# Reading a Nanobody Interface on a Bacterial DUF86 Protein

Target, a DUF86 domain-containing protein from Bacteria: MRLETRKLLEDMRQACALVHGFTAGKTLADYQADALLRSGVERQFEIIGKALGRLLRTDPQTAAQISQYRRIISFRNVLIHGYDVVEDEVVWDVVQRDLPVLHREVEAFLALP

Starting binder, a nanobody: QVQLVETGGGLVQAGGSLRLSCATSGFDFYFSPGGWYRQAPGKERELVASISLGGRTKYADSVKGRFTISRDNAKNTISLEMNSLKPDDTAVYYCNIKTFDEDVEENWGQGTQVTVSS

Co-folded model of the target and the binder:
């Protein structure tokens, strides 16, 4: 595995783990009531999307094996450019449905020599 | 490339119904809010209905209770069901989709004519 690829995957793993920790044991109602929690989750998704975008440019074969890579990058773009249309329940759905898939895929790559 | 293709326009008698559909391609539809606008001759283009990423809708007062906007993420479409049509609903109807790839971009279809006769 290329050093830059491993670094990008490690950054994504760390961000996934932080989002999981931030949201563990919480509900959508908790998320909607806590601006600090929302800011922390959004920041980690911005990091994930930026790392994945760079991975797509520098190691497209590895990036293509991340099943939802286009959606994750598009989500980051919405967080940056479309902040006024981002709904809490949409972010929460991404956390619940898409984040675990990404986390598992990134862990599988990092388990390789 | 972003493509928006509107269908479902036509001529209909007052009180009738039409269903407009906007088929989209070339971008990630899931994170793209959208809507329907209309423009009658000599008037400015106006919002008819919008739908958010989470499915929340807004309607112009003149169409509330008669029009329903919906989105289908599996088919990448935004639809407008128009019931109890009035002559005042006569306009060209345009699909609008926002994309965020590099910056906020508004994307417009070519429009479909809806004509309501008495």
């Amino acid at each position: 595995m290329r050093l830059e690829t491993r670094k990008l995957l490690e950054d994504m793993r760390q961000a996934c783990a932080l989002v999981h920790g931030f949201t563990a044991g919480k509900t959508l109602a908790d998320y909607q009531a806590d601006a600090l929690l929302r800011s922390g989750v959004e920041r980690q998704f911005e990091i994930i999307g930026k790392a994945l975008g760079r991975l797509l440019r520098t190691d497209p074969q590895t990036a293509a094996q991340i099943s939802q890579y286009r959606r994750i990058i598009s989500f980051r773009n919405v967080l940056i450019h479309g902040y006024d249309v981002v709904e809490d329940e949409v972010v929460w759905d991404v956390v619940q449905r898409d984040l675990p898939v990404l986390h598992r895929e990134v862990e599988a790559f990092l388990a390789l020599p | 490339q972003v493509q928006l293709v509107e269908t479902g326009g036509g001529l209909v008698q007052a009180g009738g119904s039409l269903r407009l559909s906007c088929a989209t391609s070339g971008f990630d539809f899931y994170f793209s809010p959208g809507g329907w606008y209309r423009q009658a001759p000599g008037k400015e283009r106006e919002l008819v209905a919008s739908i958010s990423l989470g499915g929340r809708t807004k309607y112009a007062d003149s169409v509330k209770g008669r029009f329903t906007i919906s989105r289908d993420n599996a088919k990448n479409t935004i639809s407008l069901e128009m019931n109890s049509l009035k002559p005042d609903d006569t306009a060209v109807y345009y699909c609008n989709i926002k994309t965020f790839d590099e910056d906020v971009e508004e994307n417009w279809g070519q429009g479909t004519q809806v004509t309501v006769s008495s």

Residues are numbered sequentially along each chain shown, not by an antibody scheme. All structures here are models, and all outcomes are scores computed from those models; nothing was measured in a laboratory.

## The site

The target offers a helical surface with Arg71, Ser74, Phe75, Asn77, Val78 and His81, then a loop with Gly82, Val85, Val86 and Glu87, then a second helical stretch with Glu89, Val90 and Asp93. It is a mixed surface: greasy valines and a phenylalanine, flanked by charge.

Three binder loops meet it in the starting model. From CDR1, Phe31 lies against Arg71, Ser74, Phe75 and several valines, while Tyr30 hydrogen-bonds to Asp93. From CDR2, Arg56 forms salt bridges with Glu87 and Glu89. From CDR3, Phe100 sits among Asn77, Val78, His81, Gly82 and Val85.

Each mutant below is compared with the running best, which changes only when a mutant outscores it.

## One position from each loop

Problem: Asp103 lies late in CDR3. What does the substitution Asp103 to Gly do, removing a charged side chain altogether?

Solution: The mutant is superior by the score and becomes the running best. Asp103 makes only faint contact with the target's His81, and so does Gly103. The model even loses a backbone hydrogen bond from the binder's Glu102 to His81, so the contacts don't explain the gain.

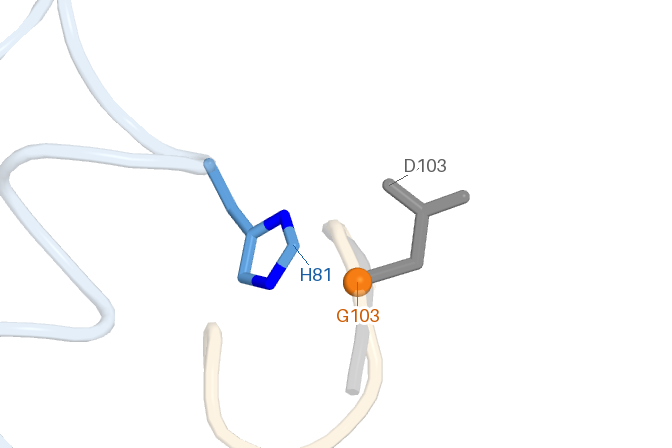
Close-up of Asp103 to Gly beside the target's His81, with the old side chain gray, the new one orange and the target blue. In every panel, a dashed line is a polar contact in that particular model; only those that persist from model to model count as bonds in the text.

Problem: In CDR1, Phe31 to Leu exchanges an aromatic ring for a smaller greasy side chain. Is that enough?

Solution: This mutant scores below the running best, which stays as it is. Phe31 touches Arg71, Ser74, Phe75, Val78, Val90 and Val94; Leu31 keeps the first three and loses all three valines. New contacts from Tyr30 to Val90 and from Leu53 to Val85 don't make up the difference. The likely reason is size: leucine covers less of the greasy patch.

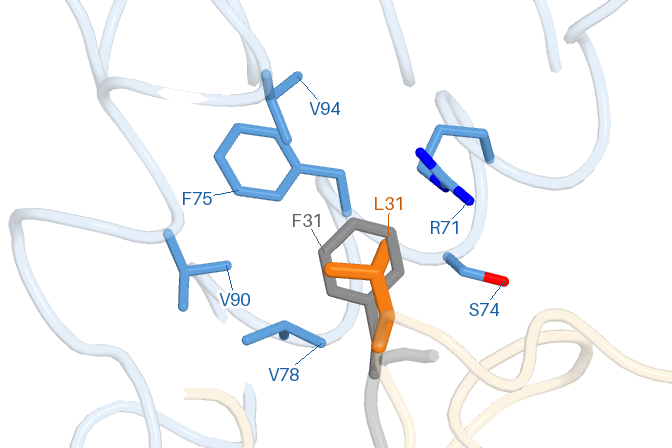
Close-up of Phe31 to Leu, with the target's Arg71, Ser74, Phe75, Val78, Val90 and Val94.

Problem: Gly54 sits in CDR2 and has no side chain. What does Gly54 to Ala change by adding one methyl group?

Solution: The substitution is predicted to be helpful, and it is carried forward. The backbone hydrogen bond from position 54 to the target's Glu87 remains, and Ala54 now also packs against that residue. A small side chain probably adds contact here without disturbing the bond.

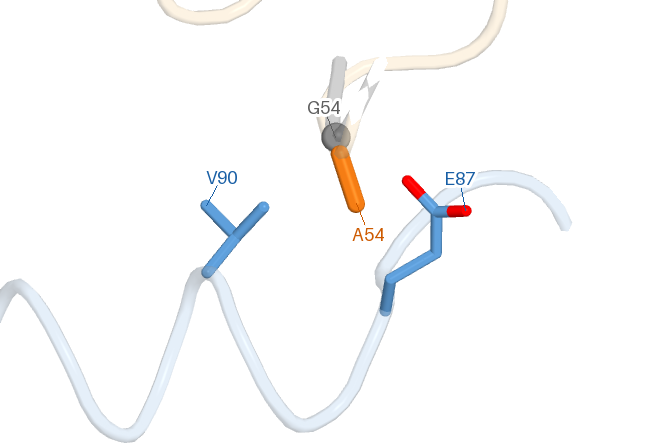
Close-up of Gly54 to Ala, with the target's Glu87 and Val90.

## The aromatic position in CDR3

Problem: Phe100 to Val keeps the side chain greasy but removes the ring. Does greasiness alone suffice?

Solution: No: the mutant is expected to be a much weaker binder, and the running best stands. Val100 still reaches Asn77, Val78, His81 and Gly82 but loses Val85, and Val104 lets go of His81. Leu53 gains Val85 and Glu102 regains its backbone bond to His81, yet the score falls heavily. Valine is probably too small to fill the space of the ring.

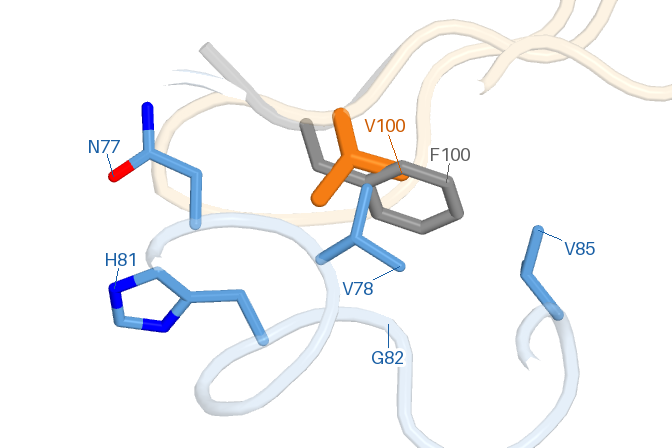
Close-up of Phe100 to Val, with the target's Asn77, Val78, His81, Gly82 and Val85.

Problem: What if the same residue becomes polar, with Phe100 to Asn?

Solution: The calculation strongly disfavors it, and the running best is unchanged. Asn100 touches Ser74 and Val78 and makes a backbone hydrogen bond to Asn77, but His81, Gly82 and Val85 are lost. Elsewhere, Phe31 loses Val78, Pro33 loses Val85 and Leu53 loses its backbone bond to Glu87. A small polar side chain seems a poor substitute for a large greasy one.

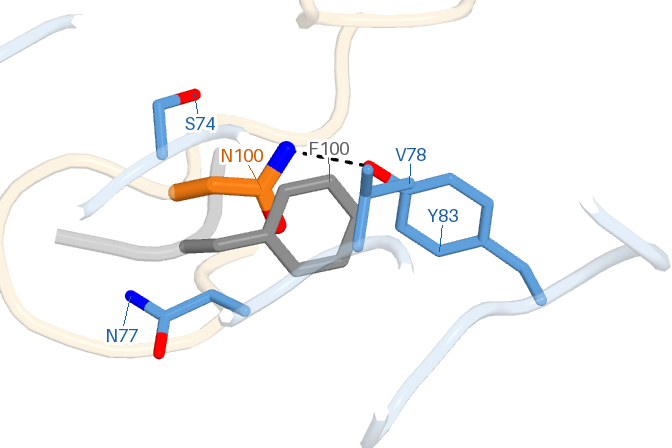
Close-up of Phe100 to Asn, the old binder laid onto the new pose, with the target's Ser74, Asn77, Val78 and Tyr83.

## The two ends of the CDR1 contact

Problem: Asp28 to Asn removes a negative charge near the start of CDR1 while barely changing the size. Does the charge matter?

Solution: Hardly, by this score: the mutant ranks level with the running best and is not carried forward. In the running best, Asp28 forms a salt bridge with the target's Arg71 and packs against Ser74. Asn28 keeps only the Ser74 contact. The salt bridge, perhaps, contributes little to the prediction.

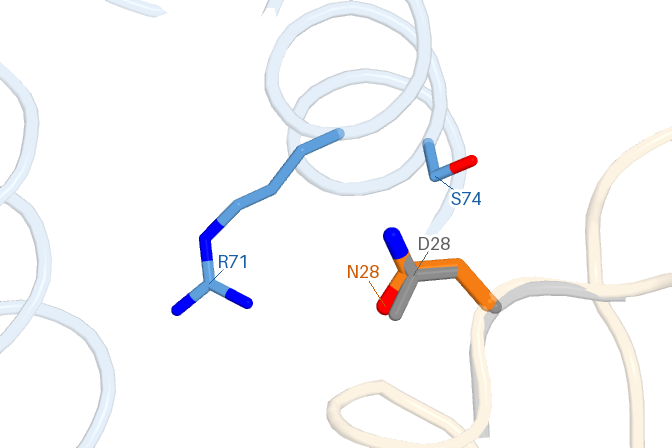
Close-up of Asp28 to Asn, with the target's Arg71 and Ser74.

Problem: Pro33 closes the CDR1 contact. Could Pro33 to Ile, a bulkier greasy residue, do more?

Solution: The substitution is predicted to be harmful, so the running best stays. Ile33 still packs against Val85, but Phe100 loses His81 and Gly82, and Asp28 loses Ser74. A new contact from Leu53 to Val78 and hydrogen bonds from Phe100 to Asn77 and Asp101 to Ser74 don't compensate. The added bulk may shift its neighbours.

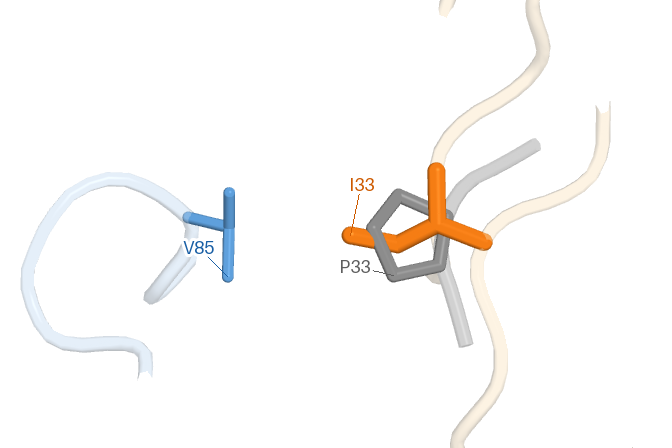
Close-up of Pro33 to Ile, with the target's Val85.

## Polar positions in CDR2 and CDR3

Problem: Ser52 to Asn puts a larger polar side chain in CDR2. Is one hydrogen-bonding residue as good as another?

Solution: Not here: the mutant scores far below the running best, which is kept. Both Ser52 and Asn52 hydrogen-bond to the target's Glu87, and Asn52 packs on it too. But the backbone bonds from Leu53 and Ala54 to Glu87 both vanish, while Ala54 gains only a contact with Glu89. The larger side chain may crowd the loop.

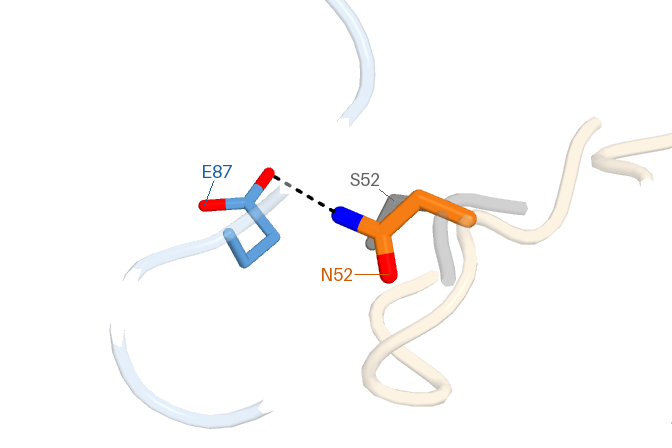
Close-up of Ser52 to Asn, with the target's Glu87.

Problem: Asp101 to Tyr, in CDR3, swaps a small acid for a large aromatic. Does the ring find a partner?

Solution: The effect is neutral, and the running best remains. Asp101 only grazes Ser74 and Asn77; Tyr101 only grazes Asn77 and His81. Val104 loses its contact with His81, at no visible cost. With so little contact before or after, the side chain here seems to matter little.

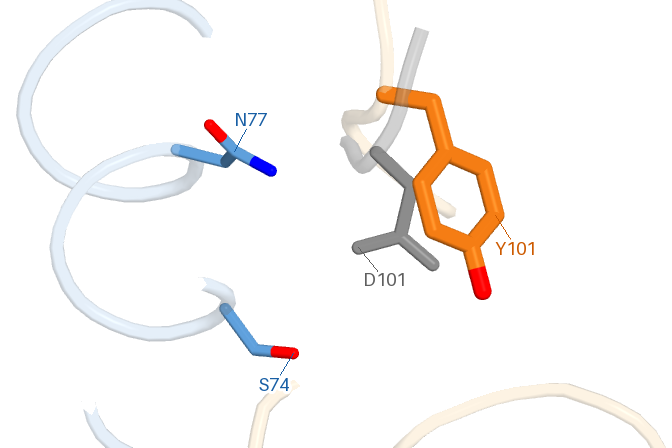
Close-up of Asp101 to Tyr, with the target's Ser74 and Asn77.

## Charge at the CDR1 and CDR3 contacts

Problem: Phe31 to Glu places a negative charge in CDR1, on a surface that includes Arg71. Can the charge pay its way?

Solution: It is predicted to be very harmful, and the running best holds. Phe31 packs on Arg71, Ser74, Phe75, Val78, Val90 and Val94. For Glu31 the model settles on no reliable placement, so its contacts can't be read. A charge is probably unwelcome beside so many greasy residues, even with an arginine near.

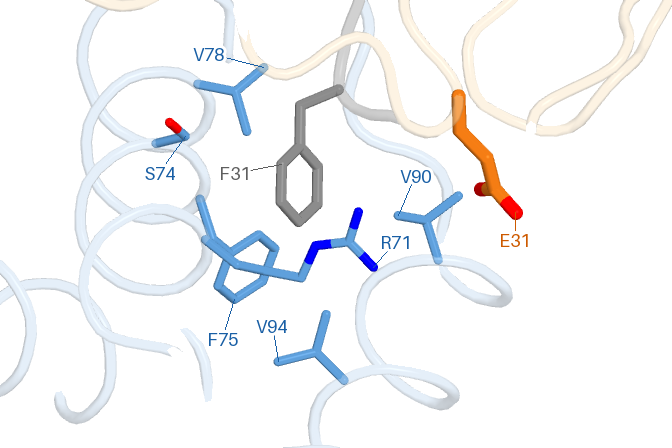
Close-up of Phe31 to Glu, the mutant laid onto the earlier design's pose, with the target's Arg71, Ser74, Phe75, Val78, Val90 and Val94.

Problem: Val104, at the end of CDR3, becomes a small polar residue in Val104 to Ser. Is the greasy side chain needed?

Solution: Apparently not: the score is essentially unchanged, and the running best is retained. Val104 packs against His81, whereas Ser104 scarcely meets it. That single contact seems to carry little weight.

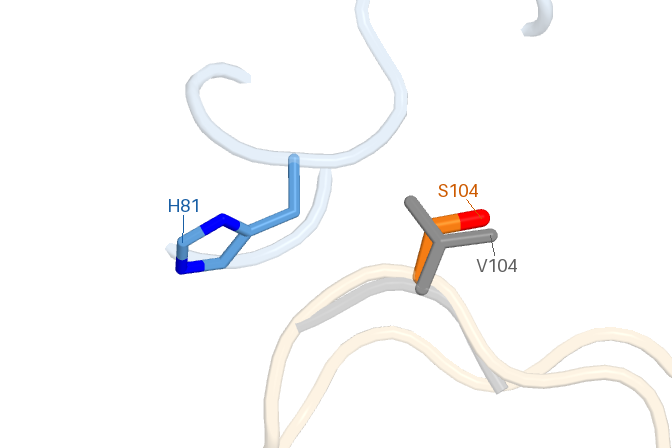
Close-up of Val104 to Ser, with the target's His81.

Problem: Position 103 holds glycine in the running best. What does Gly103 to Ile do?

Solution: The mutant is inferior by the score, and glycine stays. Gly103 makes slight contact with His81; Ile103 makes no steady contact with the target at all. Its greasy bulk finds no partner, which suggests that a minimal residue suits this position.

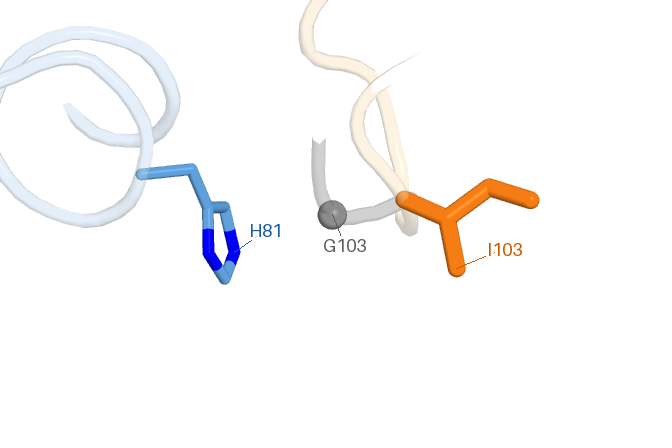
Close-up of Gly103 to Ile, with the target's His81.

Problem: Phe100 to Lys trades the ring for a long, positively charged chain. Can length replace aromaticity?

Solution: This is expected to be a far weaker binder, and the running best stands. Phe100 packs on Asn77, Val78, His81, Gly82 and Val85; with Lys100 the modelled interface is too uncertain to interpret. A positive charge probably fits badly in a pocket shared with valines.

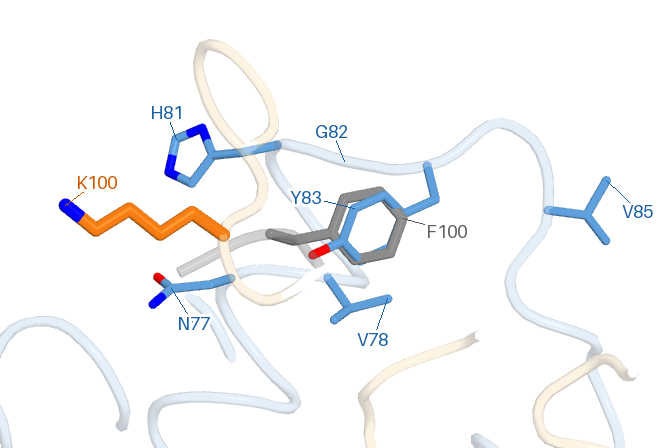
Close-up of Phe100 to Lys, with the target's Asn77, Val78, His81, Gly82, Tyr83 and Val85.

Problem: Val104 to Thr keeps a similar size but adds a hydroxyl. Does a chance to hydrogen-bond help?

Solution: It is predicted to be harmless and no more, so the running best is unchanged. Thr104 replaces packing on His81 with a hydrogen bond to that residue's backbone. One modest contact seems to stand in for another.

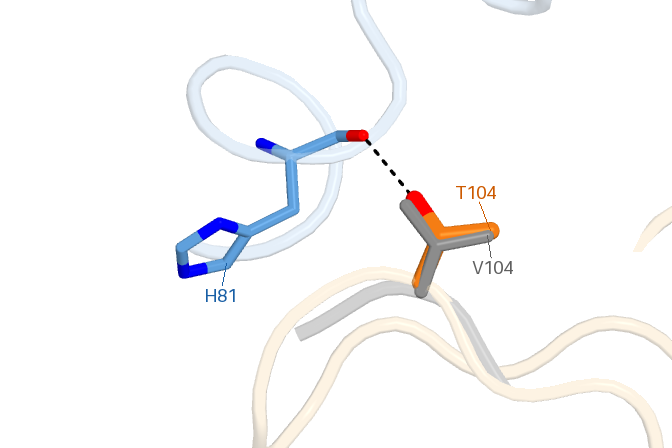
Close-up of Val104 to Thr, with the target's His81.

## CDR1 and CDR2 together

Problem: Phe31 to Leu returns, now paired with Leu53 to Met in CDR2. How does the double mutant fare?

Solution: It is favored by the calculation and becomes the running best. Leu31 again keeps Arg71, Ser74 and Phe75 but not the valines. Met53 packs on Val78, Val86 and Val90, where Leu53 met only Val90, and it keeps the backbone bond to Glu87. Asp28 trades Ser74 for Arg71, and Pro33 loses Val85. Methionine may cover valines that leucine at 31 leaves open. Since Leu53 to Met is never tried alone, its own share is unknown.

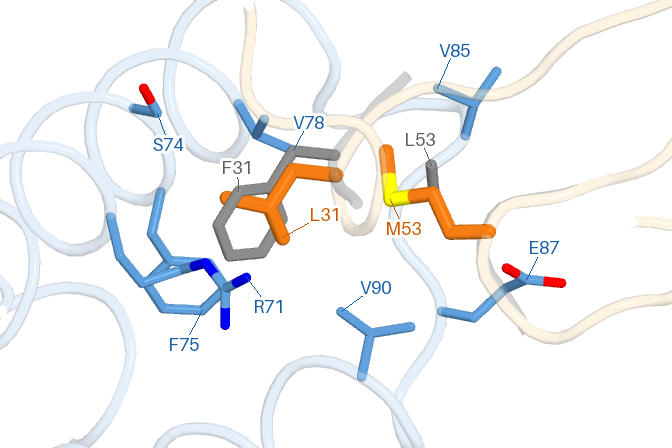
Close-up of Phe31 to Leu with Leu53 to Met, with the target's Arg71, Ser74, Phe75, Val78, Val85, Glu87 and Val90.

Problem: In this new background, Pro33 to Gly strips the side chain from the end of the CDR1 contact. Is it missed?

Solution: The mutant scores below the running best, which stays. Pro33 touches Val85 only lightly, and Gly33 has no steady contact. Phe100 gains Asn77 but loses His81, and Asp28 gains Arg70. Losing proline's side chain may loosen the loop, though the contacts alone don't settle it.

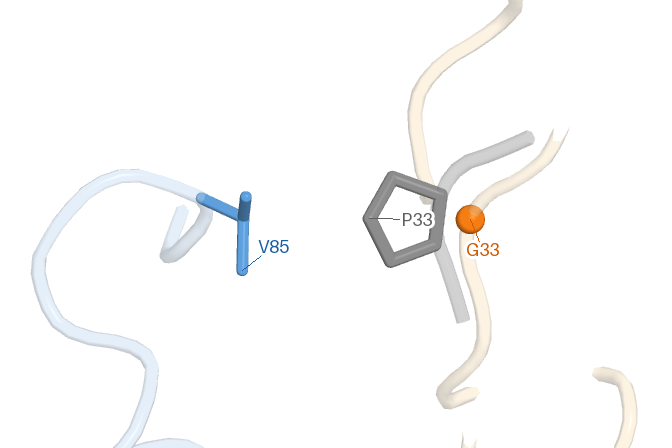
Close-up of Pro33 to Gly, with the target's Val85.

## The assembled interface

The overall best design carries Asp103 to Gly, Gly54 to Ala, Phe31 to Leu and Leu53 to Met. It scores far above the starting binder, and its interface is modelled with confidence.

Final binder: QVQLVETGGGLVQAGGSLRLSCATSGFDFYLSPGGWYRQAPGKERELVASISMAGRTKYADSVKGRFTISRDNAKNTISLEMNSLKPDDTAVYYCNIKTFDEGVEENWGQGTQVTVSS

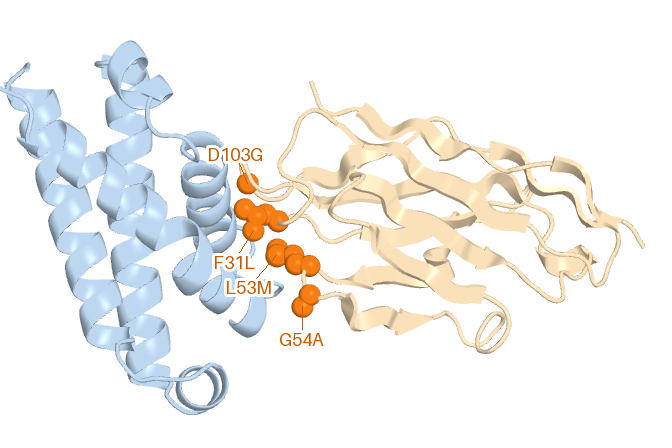
The whole final complex, with the target pale blue, the binder pale orange and the side chains that differ from the start as orange spheres.

## What this target wants from a binder

The predictions favor a large aromatic at position 100, set among Val78, His81, Gly82 and Val85: valine, asparagine and lysine all score far lower. Position 31 favors a greasy side chain and disfavors glutamate. Leucine there is inferior alone but sits in the favored design alongside Met53, so the two positions are best considered together.

Facing Glu87, the predictions favor small residues, Ser52 and Ala54, with the backbone bonds of CDR2 intact. Arg56 pairs with Glu87 and Glu89, and Tyr30 with Asp93, in both the first and final models, but neither is tested by substitution. Proline outscores isoleucine and glycine at 33, and glycine outscores aspartate and isoleucine at 103. Positions 28, 101 and 104 tolerate the changes tried.

What to avoid, by these predictions, is charge at positions 31 and 100, extra bulk at 33, 52 and 103, and trust in a single preserved contact: Asn52 keeps its hydrogen bond and still scores far worse.